# Binding the helices and loops of an FMN reductase

The binder covers a mixed surface on a bacterial NADPH-dependent FMN reductase, where helices present aromatic and charged side chains and neighboring loops expose backbone groups and hydrophobic patches. A 69-residue minibinder, it meets this surface with two helices and its N-terminal loop.

Target sequence: MSNQPITVLGISGSLRKQSYNTAALEAAMELAPPGMTLVKADISDLPLYNQDLHTDVFPDVVERFRQQIHAADALLFVTPEYNYSIPGVLKNAIDWASRPPAQPFAGKPAAIMGVSPGAIGTARAQYHLRQVAVFLDLKLVNKPEVMIGGAKDRFDEAGKLTHEPTRDFVRQLLVSLHDWAVLLKK

Starting binder: GQNPEDYTPAQMQIHMAQVIRQNVQEETEADGGKPLSEADQAEVQQFEQEFRDYLEANKDDPDVQKYLQ

A model of the two together, with the target as the first chain:
């Protein structure tokens, strides 16, 4: 089961240059099991959703993002938590990509992880995103739940995820996502 | 077993609280039992107080009553 090739689109919910969540996504790219390749999405150039921009054709950058989701075998969301919830930039990306027709999330295997500076590890944002995923018909991995707290103790001065127990949890999530995506393939 | 997507709102709040506690414990164990900083302890206490307030505000909900037994 675990050896079939899987391409995962990784989506960080942070745009800032020194984001722990983007660094965790980069660590996941390094930690991917054999047969998995992670590629990183860029959501920084999506306009704020405005129905006036949603005409007979999507803006070019939105269409590219939708096609990346469509082409991927699975998704990995790596989300900070703002105000107990999903960051606006991530929610905006989801809102654009999910517009009809043919929204690309339906049936897609996916996993969630996140990093916080405090102890909670983005748990509330992750559970809000699980609720959003019900409408999107995303097929989320339920275990393990990767909620990385205490970011300063997990990342080195260069911003790399170096804490080995945390890297083990990320590896476990990626194996679960790989096996889930393989199971759900036609 | 019930998938998390099928939970009532009360079941979801209770489950999330249990997951947060378990994650804090697991990360503490991964650090060799090092106590949380004062700032992190305060954050966890704030979460616990918010959860207690939720349970009191919803004490008539059957799922809350079941949890409190």
């Amino acid at each position: 089961m675990s050896n079939q090739p899987i391409t995962v689109l990784g989506i960080s919910g942070s745009l800032r240059k020194q984001s722990y969540n983007t660094a965790a996504l980069e660590a996941a790219m390094e930690l991917a099991p054999p047969g998995m390749t992670l590629v990183k999405a860029d959501i920084s150039d999506l306009p704020l959703y405005n129905q006036d921009l949603h005409t007979d054709v999507f803006p070019d950058v939105v269409e590219r993002f939708r096609q990346q989701i469509h082409a991927a075998d699975a998704l990995l969301f790596v989300t900070p938590e703002y105000n107990y919830s999903i960051p606006g930039v991530l929610k905006n990306a989801i809102d654009w990509a999910s517009r009809p027709p043919a929204q690309p999330f339906a049936g897609k295997p996916a996993a969630i992880m996140g990093v916080s500076p405090g102890a909670i590890g983005t748990a509330r944002a992750q559970y809000h995103l699980r609720q959003v995923a019900v409408f999107l018909d995303l097929k989320l991995v339920n275990k393990p739940e990767v909620m990385i707290g205490g970011a300063k103790d997990r990342f080195d001065e260069a911003g790399k995820l170096t804490h080995e127990p945390t890297r083990d949890f990320v590896r476990q999530l990626l194996v679960s996502l790989h096996d889930w995506a393989v199971l759900l393939k036609k | 077993g019930q998938n998390p997507e099928d939970y009532t709102p009360a079941q979801m709040q209770i489950h999330m609280a249990q997951v947060i506690r378990q994650n804090v414990q697991e990360e503490t164990e991964a650090d060799g039992g090092k106590p949380l900083s004062e700032a992190d302890q305060a954050e966890v206490q704030q979460f616990e107080q918010e959860f207690r307030d939720y349970l009191e505000a919803n004490k008539d909900d059957p799922d809350v009553q079941k949890y409190l037994q």

All structures and shifts in binding described here come from computation, and none has been checked by experiment. Each candidate is made from, and compared with, the best design so far, called the template. Mutations are always in the binder, and residues numbered above 69 belong to the target.

## Helix 1 along the target's exposed backbone

With N23->M, computed binding goes down sharply. N23, on helix 1, rests against target M147 and hydrogen-bonds to its backbone. Methionine's side chain cannot replace that bond, a plausible cause, although the mutant cannot be placed reliably on the target.

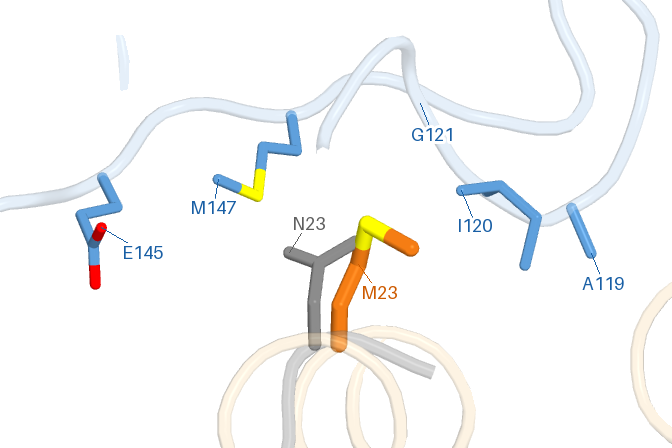
N23->M near target E145 and M147, with the old side chain gray, the new one orange and target residues blue. The close-ups each come from a single predicted structure, whose polar contacts are dashed; the text counts only contacts that most of the models share.

E26->K makes predicted affinity rise greatly. The glutamate on helix 1 has no stable partner, whereas lysine hydrogen-bonds to the backbone of target E145 and lies against F169. Its long, positively charged chain probably suits a site that is both aromatic and acidic. Binder G1 and P4 also gain contacts, and this candidate becomes the template.

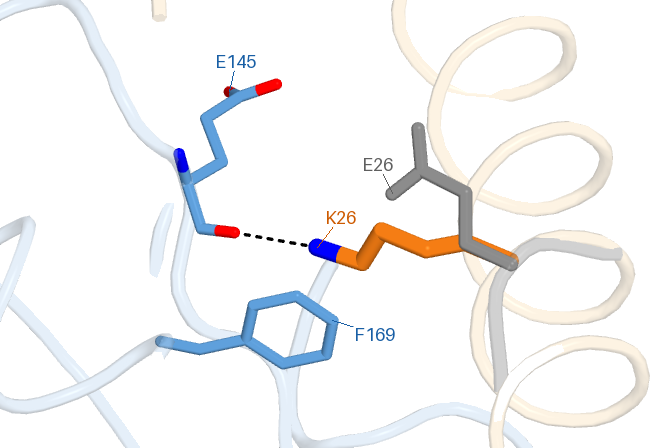
E26->K beside target E145 and F169.

E27->Y leaves computed binding about level. Glutamate touches target I148, hydrogen-bonds to the G149 backbone and forms a salt bridge with R154. Tyrosine instead lies against I148, R154, H163 and F169 and hydrogen-bonds to T166. The new contacts may offset the lost ones, and the template keeps E27.

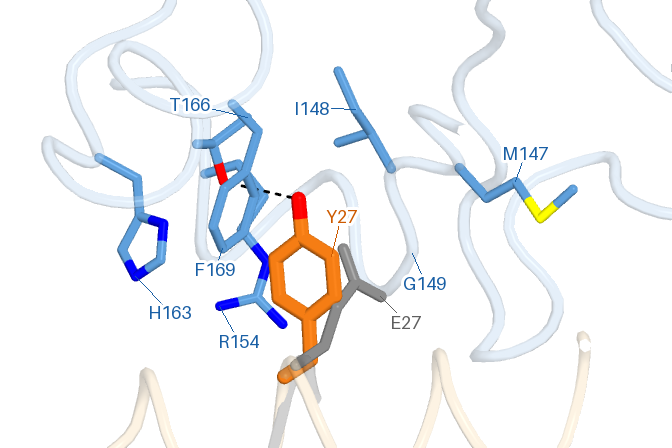
E27->Y among target I148, R154, H163, T166 and F169.

## The N-terminal loop and the far end of helix 1

For Q2->N, predicted affinity hardly moves. In the binder's loop, glutamine only grazes target Y127, R130 and N142. Asparagine settles against them and hydrogen-bonds to E145 and the N142 backbone, but binder G1 loses its own bond to N142. The apparent trade is not adopted.

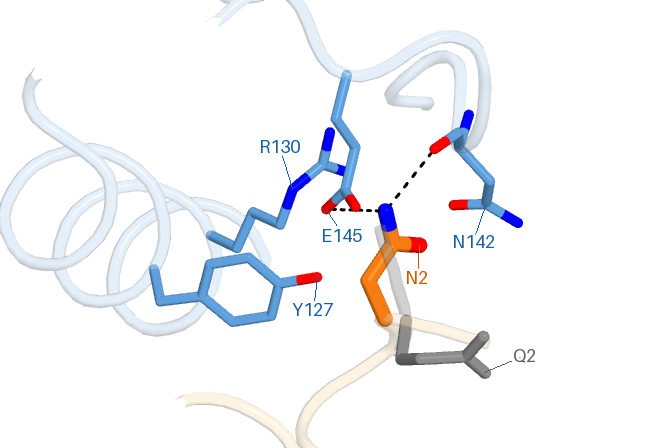
Q2->N with target Y127, R130, N142 and E145.

The combination G1->D/E27->Y/Q46->V is computed to be neutral. Y27 repeats its earlier contacts, D1 gives up glycine's backbone bonds to target N142 and E145, and position 46 on helix 2 still only skims Y84. Binder P4 and V19 also lose some packing. These contacts may matter little, or opposing effects may cancel. The template stands.

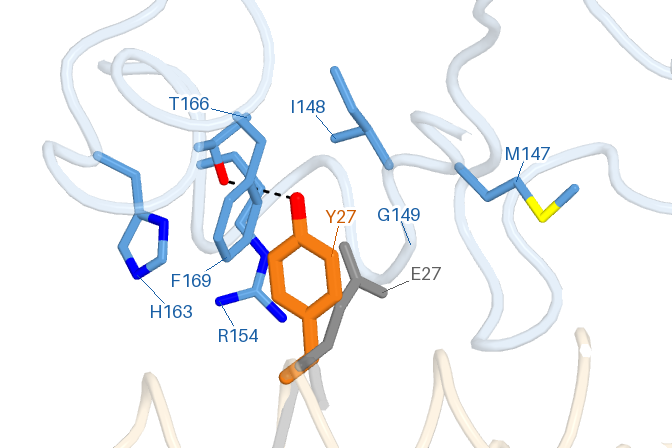
E27->Y, from the triple mutant, near target I148, R154, H163 and T166.

D31->S is far inferior by the score. Toward the end of helix 1, aspartate forms a salt bridge with target R154 and a hydrogen bond with H163. Short, uncharged serine presumably cannot sustain this pairing, but there is no trustworthy model of its complex to inspect.

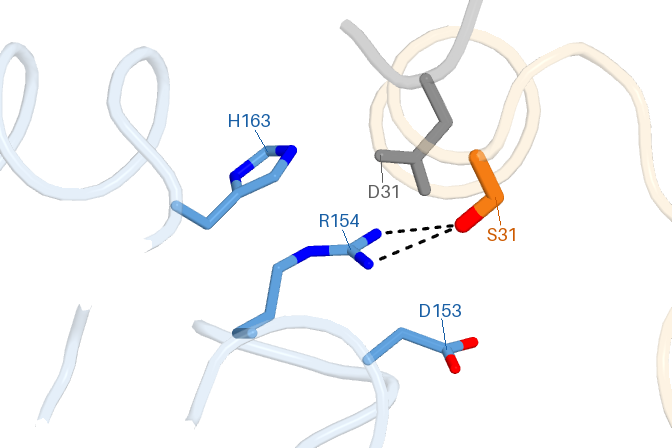
D31->S near target D153, R154 and H163.

## The middle of helix 1 and its surroundings

Predicted affinity rises with V19->S. Valine sits against target Y127, E145 and M147, while serine stays against Y127 and hydrogen-bonds to both it and E145. A hydroxyl probably serves these polar groups better than a hydrocarbon that merely covers them. The binder's loop contacts also shift, with Q2 replacing G1 as the partner of target N142. S19 joins the template.

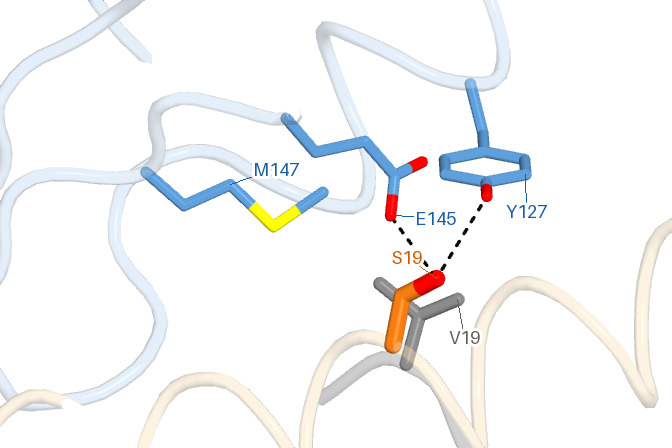
V19->S among target Y127, E145 and M147.

G1->Q makes no appreciable difference to computed binding. In this template, neither residue holds a lasting contact with the target, so a larger side chain at the binder's tip seems to have nothing to engage. G1 stays.

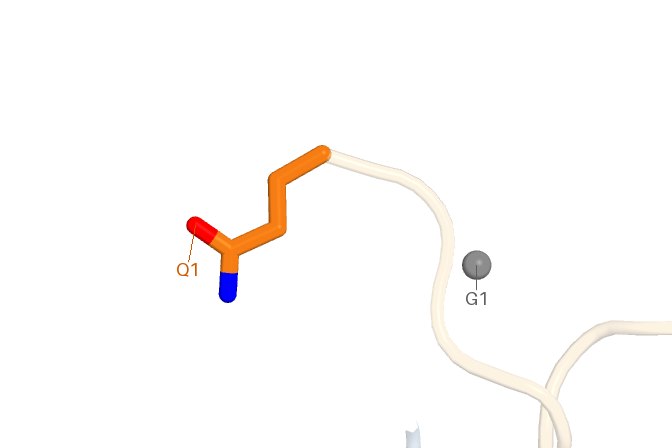
G1->Q, with the old binder overlaid on the new pose and no target residue near enough to draw.

F47->V comes out about even by the score. On helix 2, phenylalanine only brushes target I120, whereas valine makes steadier contact with it. That small hydrophobic gain is apparently too little to matter, and F47 is retained.

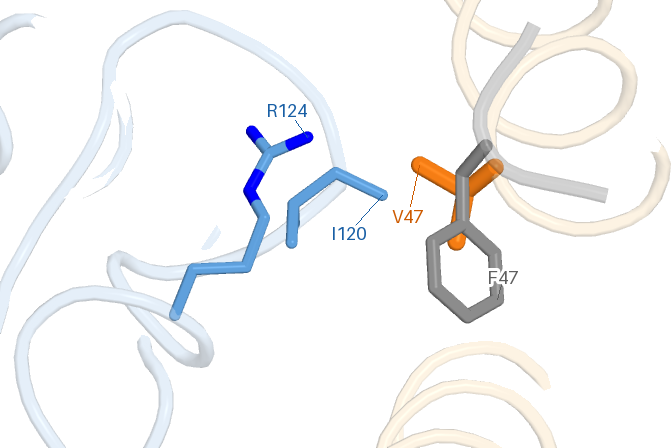
F47->V beside target I120 and R124.

With E5->G/H15->R/I20->V, computed binding goes up. On helix 1, H15 scarcely reaches target Y127. Arginine lies against that ring, hydrogen-bonds to Y127 and the N142 backbone, and forms a salt bridge with E145, though it also approaches positively charged R130.

In the loop, G5 gives up most contact with target V134 but removes a negative charge near D137. V20 keeps isoleucine's contact with I120 and loses A123, while binder M16 and F47 gain packing. Arginine's network is an attractive explanation, but no candidate separates the three mutations. All pass into the template.

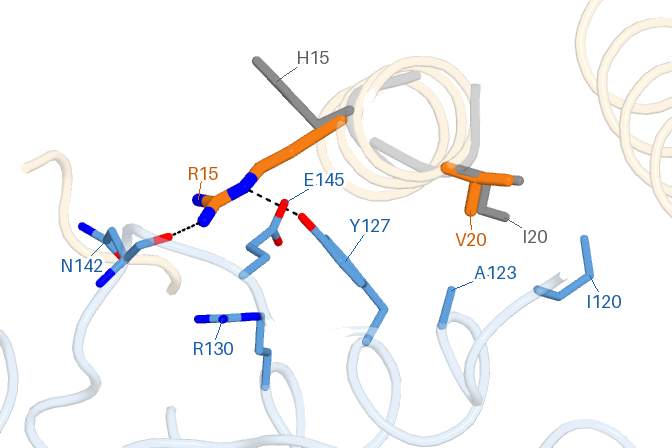
H15->R and I20->V with target I120, A123, Y127, R130, N142 and E145.

## Packing along both helices

M12->Y/M16->W/E27->M is computed to be strongly unfavorable. Both original methionines lie against target Y127. Their aromatic replacements keep that contact and add hydrogen bonds to the Y127 and A123 backbones, respectively. M27, however, loses the G149 bond and the R154 salt bridge, and on helix 2, F47 loses its packing and E50 its bond to Y84. Added bulk, lost polar contacts or both could be responsible.

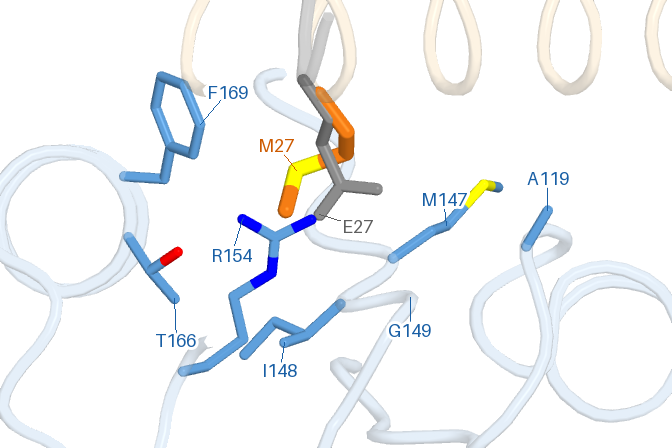
E27->M, from the triple mutant, near target I148, G149, R154 and F169.

Predicted affinity falls steeply with D40->W. The helix 2 aspartate rests on target A119, and tryptophan spreads across G118, A119, G149 and G150. The broader contact does not explain the result, though a large ring may be hard to accommodate against these loops.

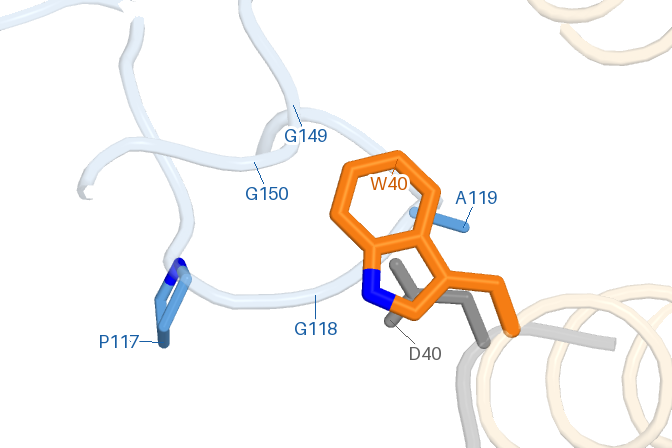
D40->W against target G118, A119, G149 and G150.

## The edges of the interface

After Q2->M, computed binding is essentially unchanged. Both residues hydrogen-bond to target N142 through their own backbone, which probably explains why the side chain matters so little here. Q2 remains.

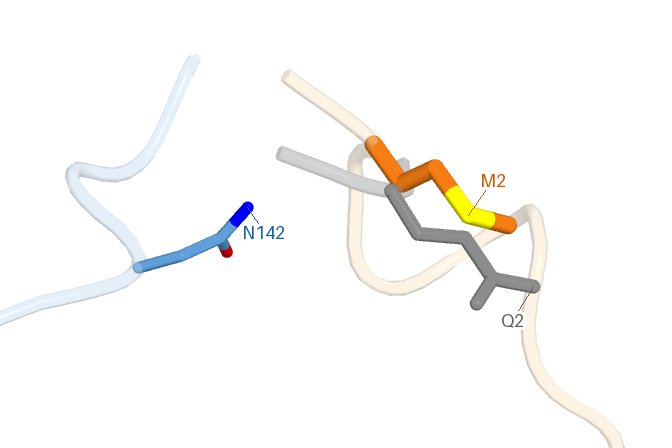
Q2->M next to target N142.

D31->H is inferior by the score. Histidine keeps the hydrogen bond to target H163 and touches D153 and R154, but the salt bridge disappears, as does binder A30's contact with P165. Together with the serine result, this suggests that negative charge matters at position 31.

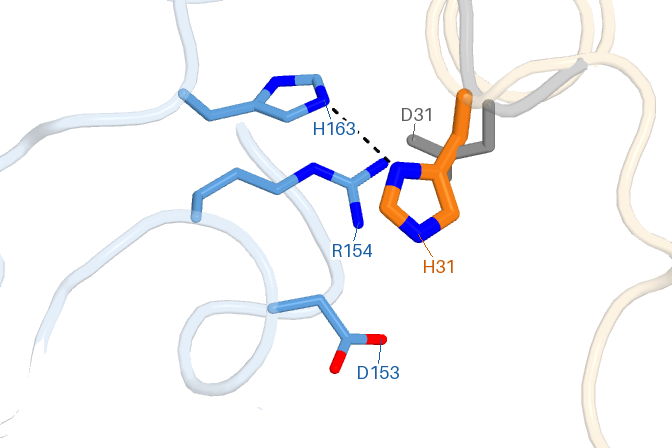
D31->H with target D153, R154 and H163.

Computed binding goes down markedly for G5->L/K26->N/E27->I. Position 5 remains at the fringe of target V134. N26 still meets F169 but lacks lysine's bond to the E145 backbone, and I27 exchanges glutamate's contacts for a glancing touch on R154. The helix 1 losses are the likeliest cause, though their shares cannot be separated.

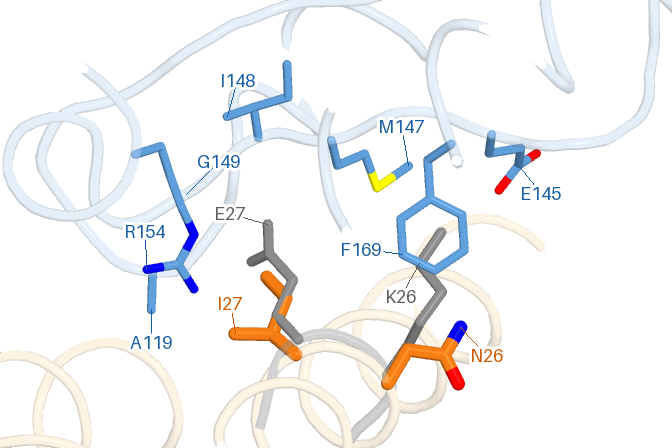
K26->N and E27->I near target E145, G149, R154 and F169.

## The target's glycine-containing loops

G1->S/E43->K/V44->A is computed to be highly unfavorable. On helix 2, E43 lies against target G118 and I120 and hydrogen-bonds to the A119 backbone, whereas lysine only skims I120. Positions 1 and 44 have little target contact before or after. Losing the acidic side chain may be decisive, but the other mutations cannot be excluded.

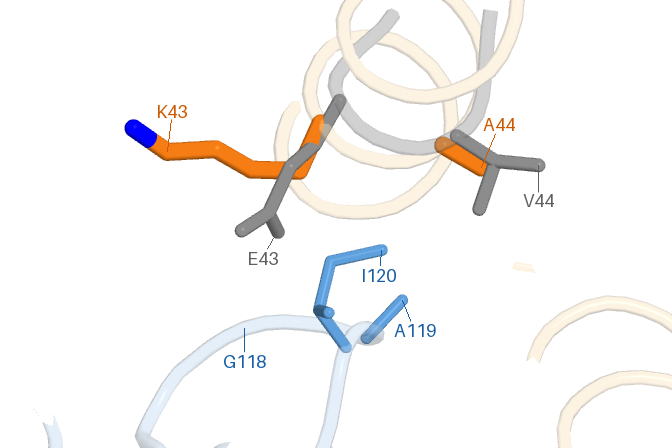
E43->K and V44->A beside target G118, A119 and I120.

Predicted affinity holds steady with E43->D. Aspartate preserves the bond to the target's A119 backbone and the contact with I120, though not G118. Elsewhere, binder Q46 gains a bond to Y84 and E27 loses contact with I148. Either acid seems to serve, and E43 stays.

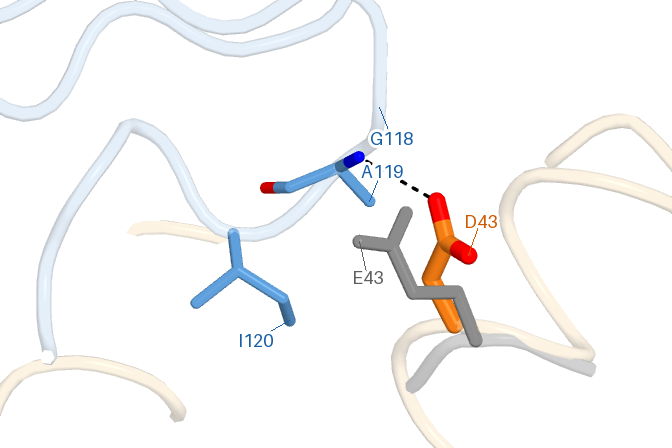
E43->D beside target G118, A119 and I120.

With E27->D, predicted affinity falls. The charge is the same, but the shorter side chain loses the bond to target G149, the R154 salt bridge and the I148 contact. Binder K26 also loses its bond to E145. Since tyrosine is tolerated here, reaching a polar partner appears to matter more than charge alone.

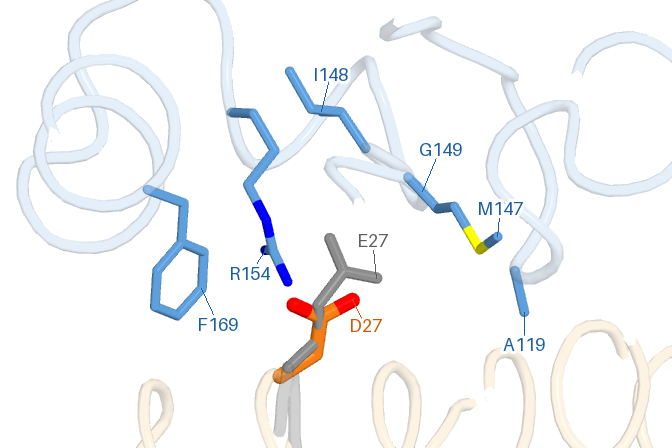
E27->D near target I148, G149, R154 and F169.

## The whole interface

The best design carries E5->G/H15->R/V19->S/I20->V/E26->K. Its computed binding is far above that of the start, and its interface is modelled with confidence.

Final binder: GQNPGDYTPAQMQIRMAQSVRQNVQKETEADGGKPLSEADQAEVQQFEQEFRDYLEANKDDPDVQKYLQ

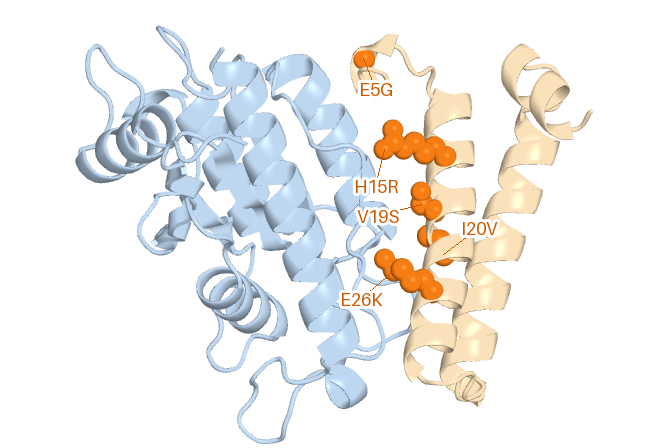
The final complex, with the target pale blue, the binder pale orange and side chains that differ from the start as orange spheres.

The predictions favor a helix 1 that supplies polar partners to the target from N142 to R154. That means a small hydroxyl at 19 for Y127 and E145, asparagine at 23 for the M147 backbone, and lysine at 26 for the E145 backbone and F169. Position 27 suits a long side chain able to hydrogen-bond, and 31 an aspartate facing R154. Arginine at 15 is favored in company with G5 and V20.

Around these, the models place binder M12 and M16 on target Y127, and V20 and F47 on I120. On helix 2, they favor an acid at 43 for the A119 backbone, and show E50 pairing with target Y84 and R124. The binder's first two positions offer little predicted gain.

The predictions argue against methionine at 23, a shortened acid at 27, loss of the charge at 31 and tryptophan at 40. Less certainly, because they appear only in combinations, large aromatics at 12 and 16, asparagine at 26, purely hydrophobic residues at 27 and lysine at 43 are also best avoided.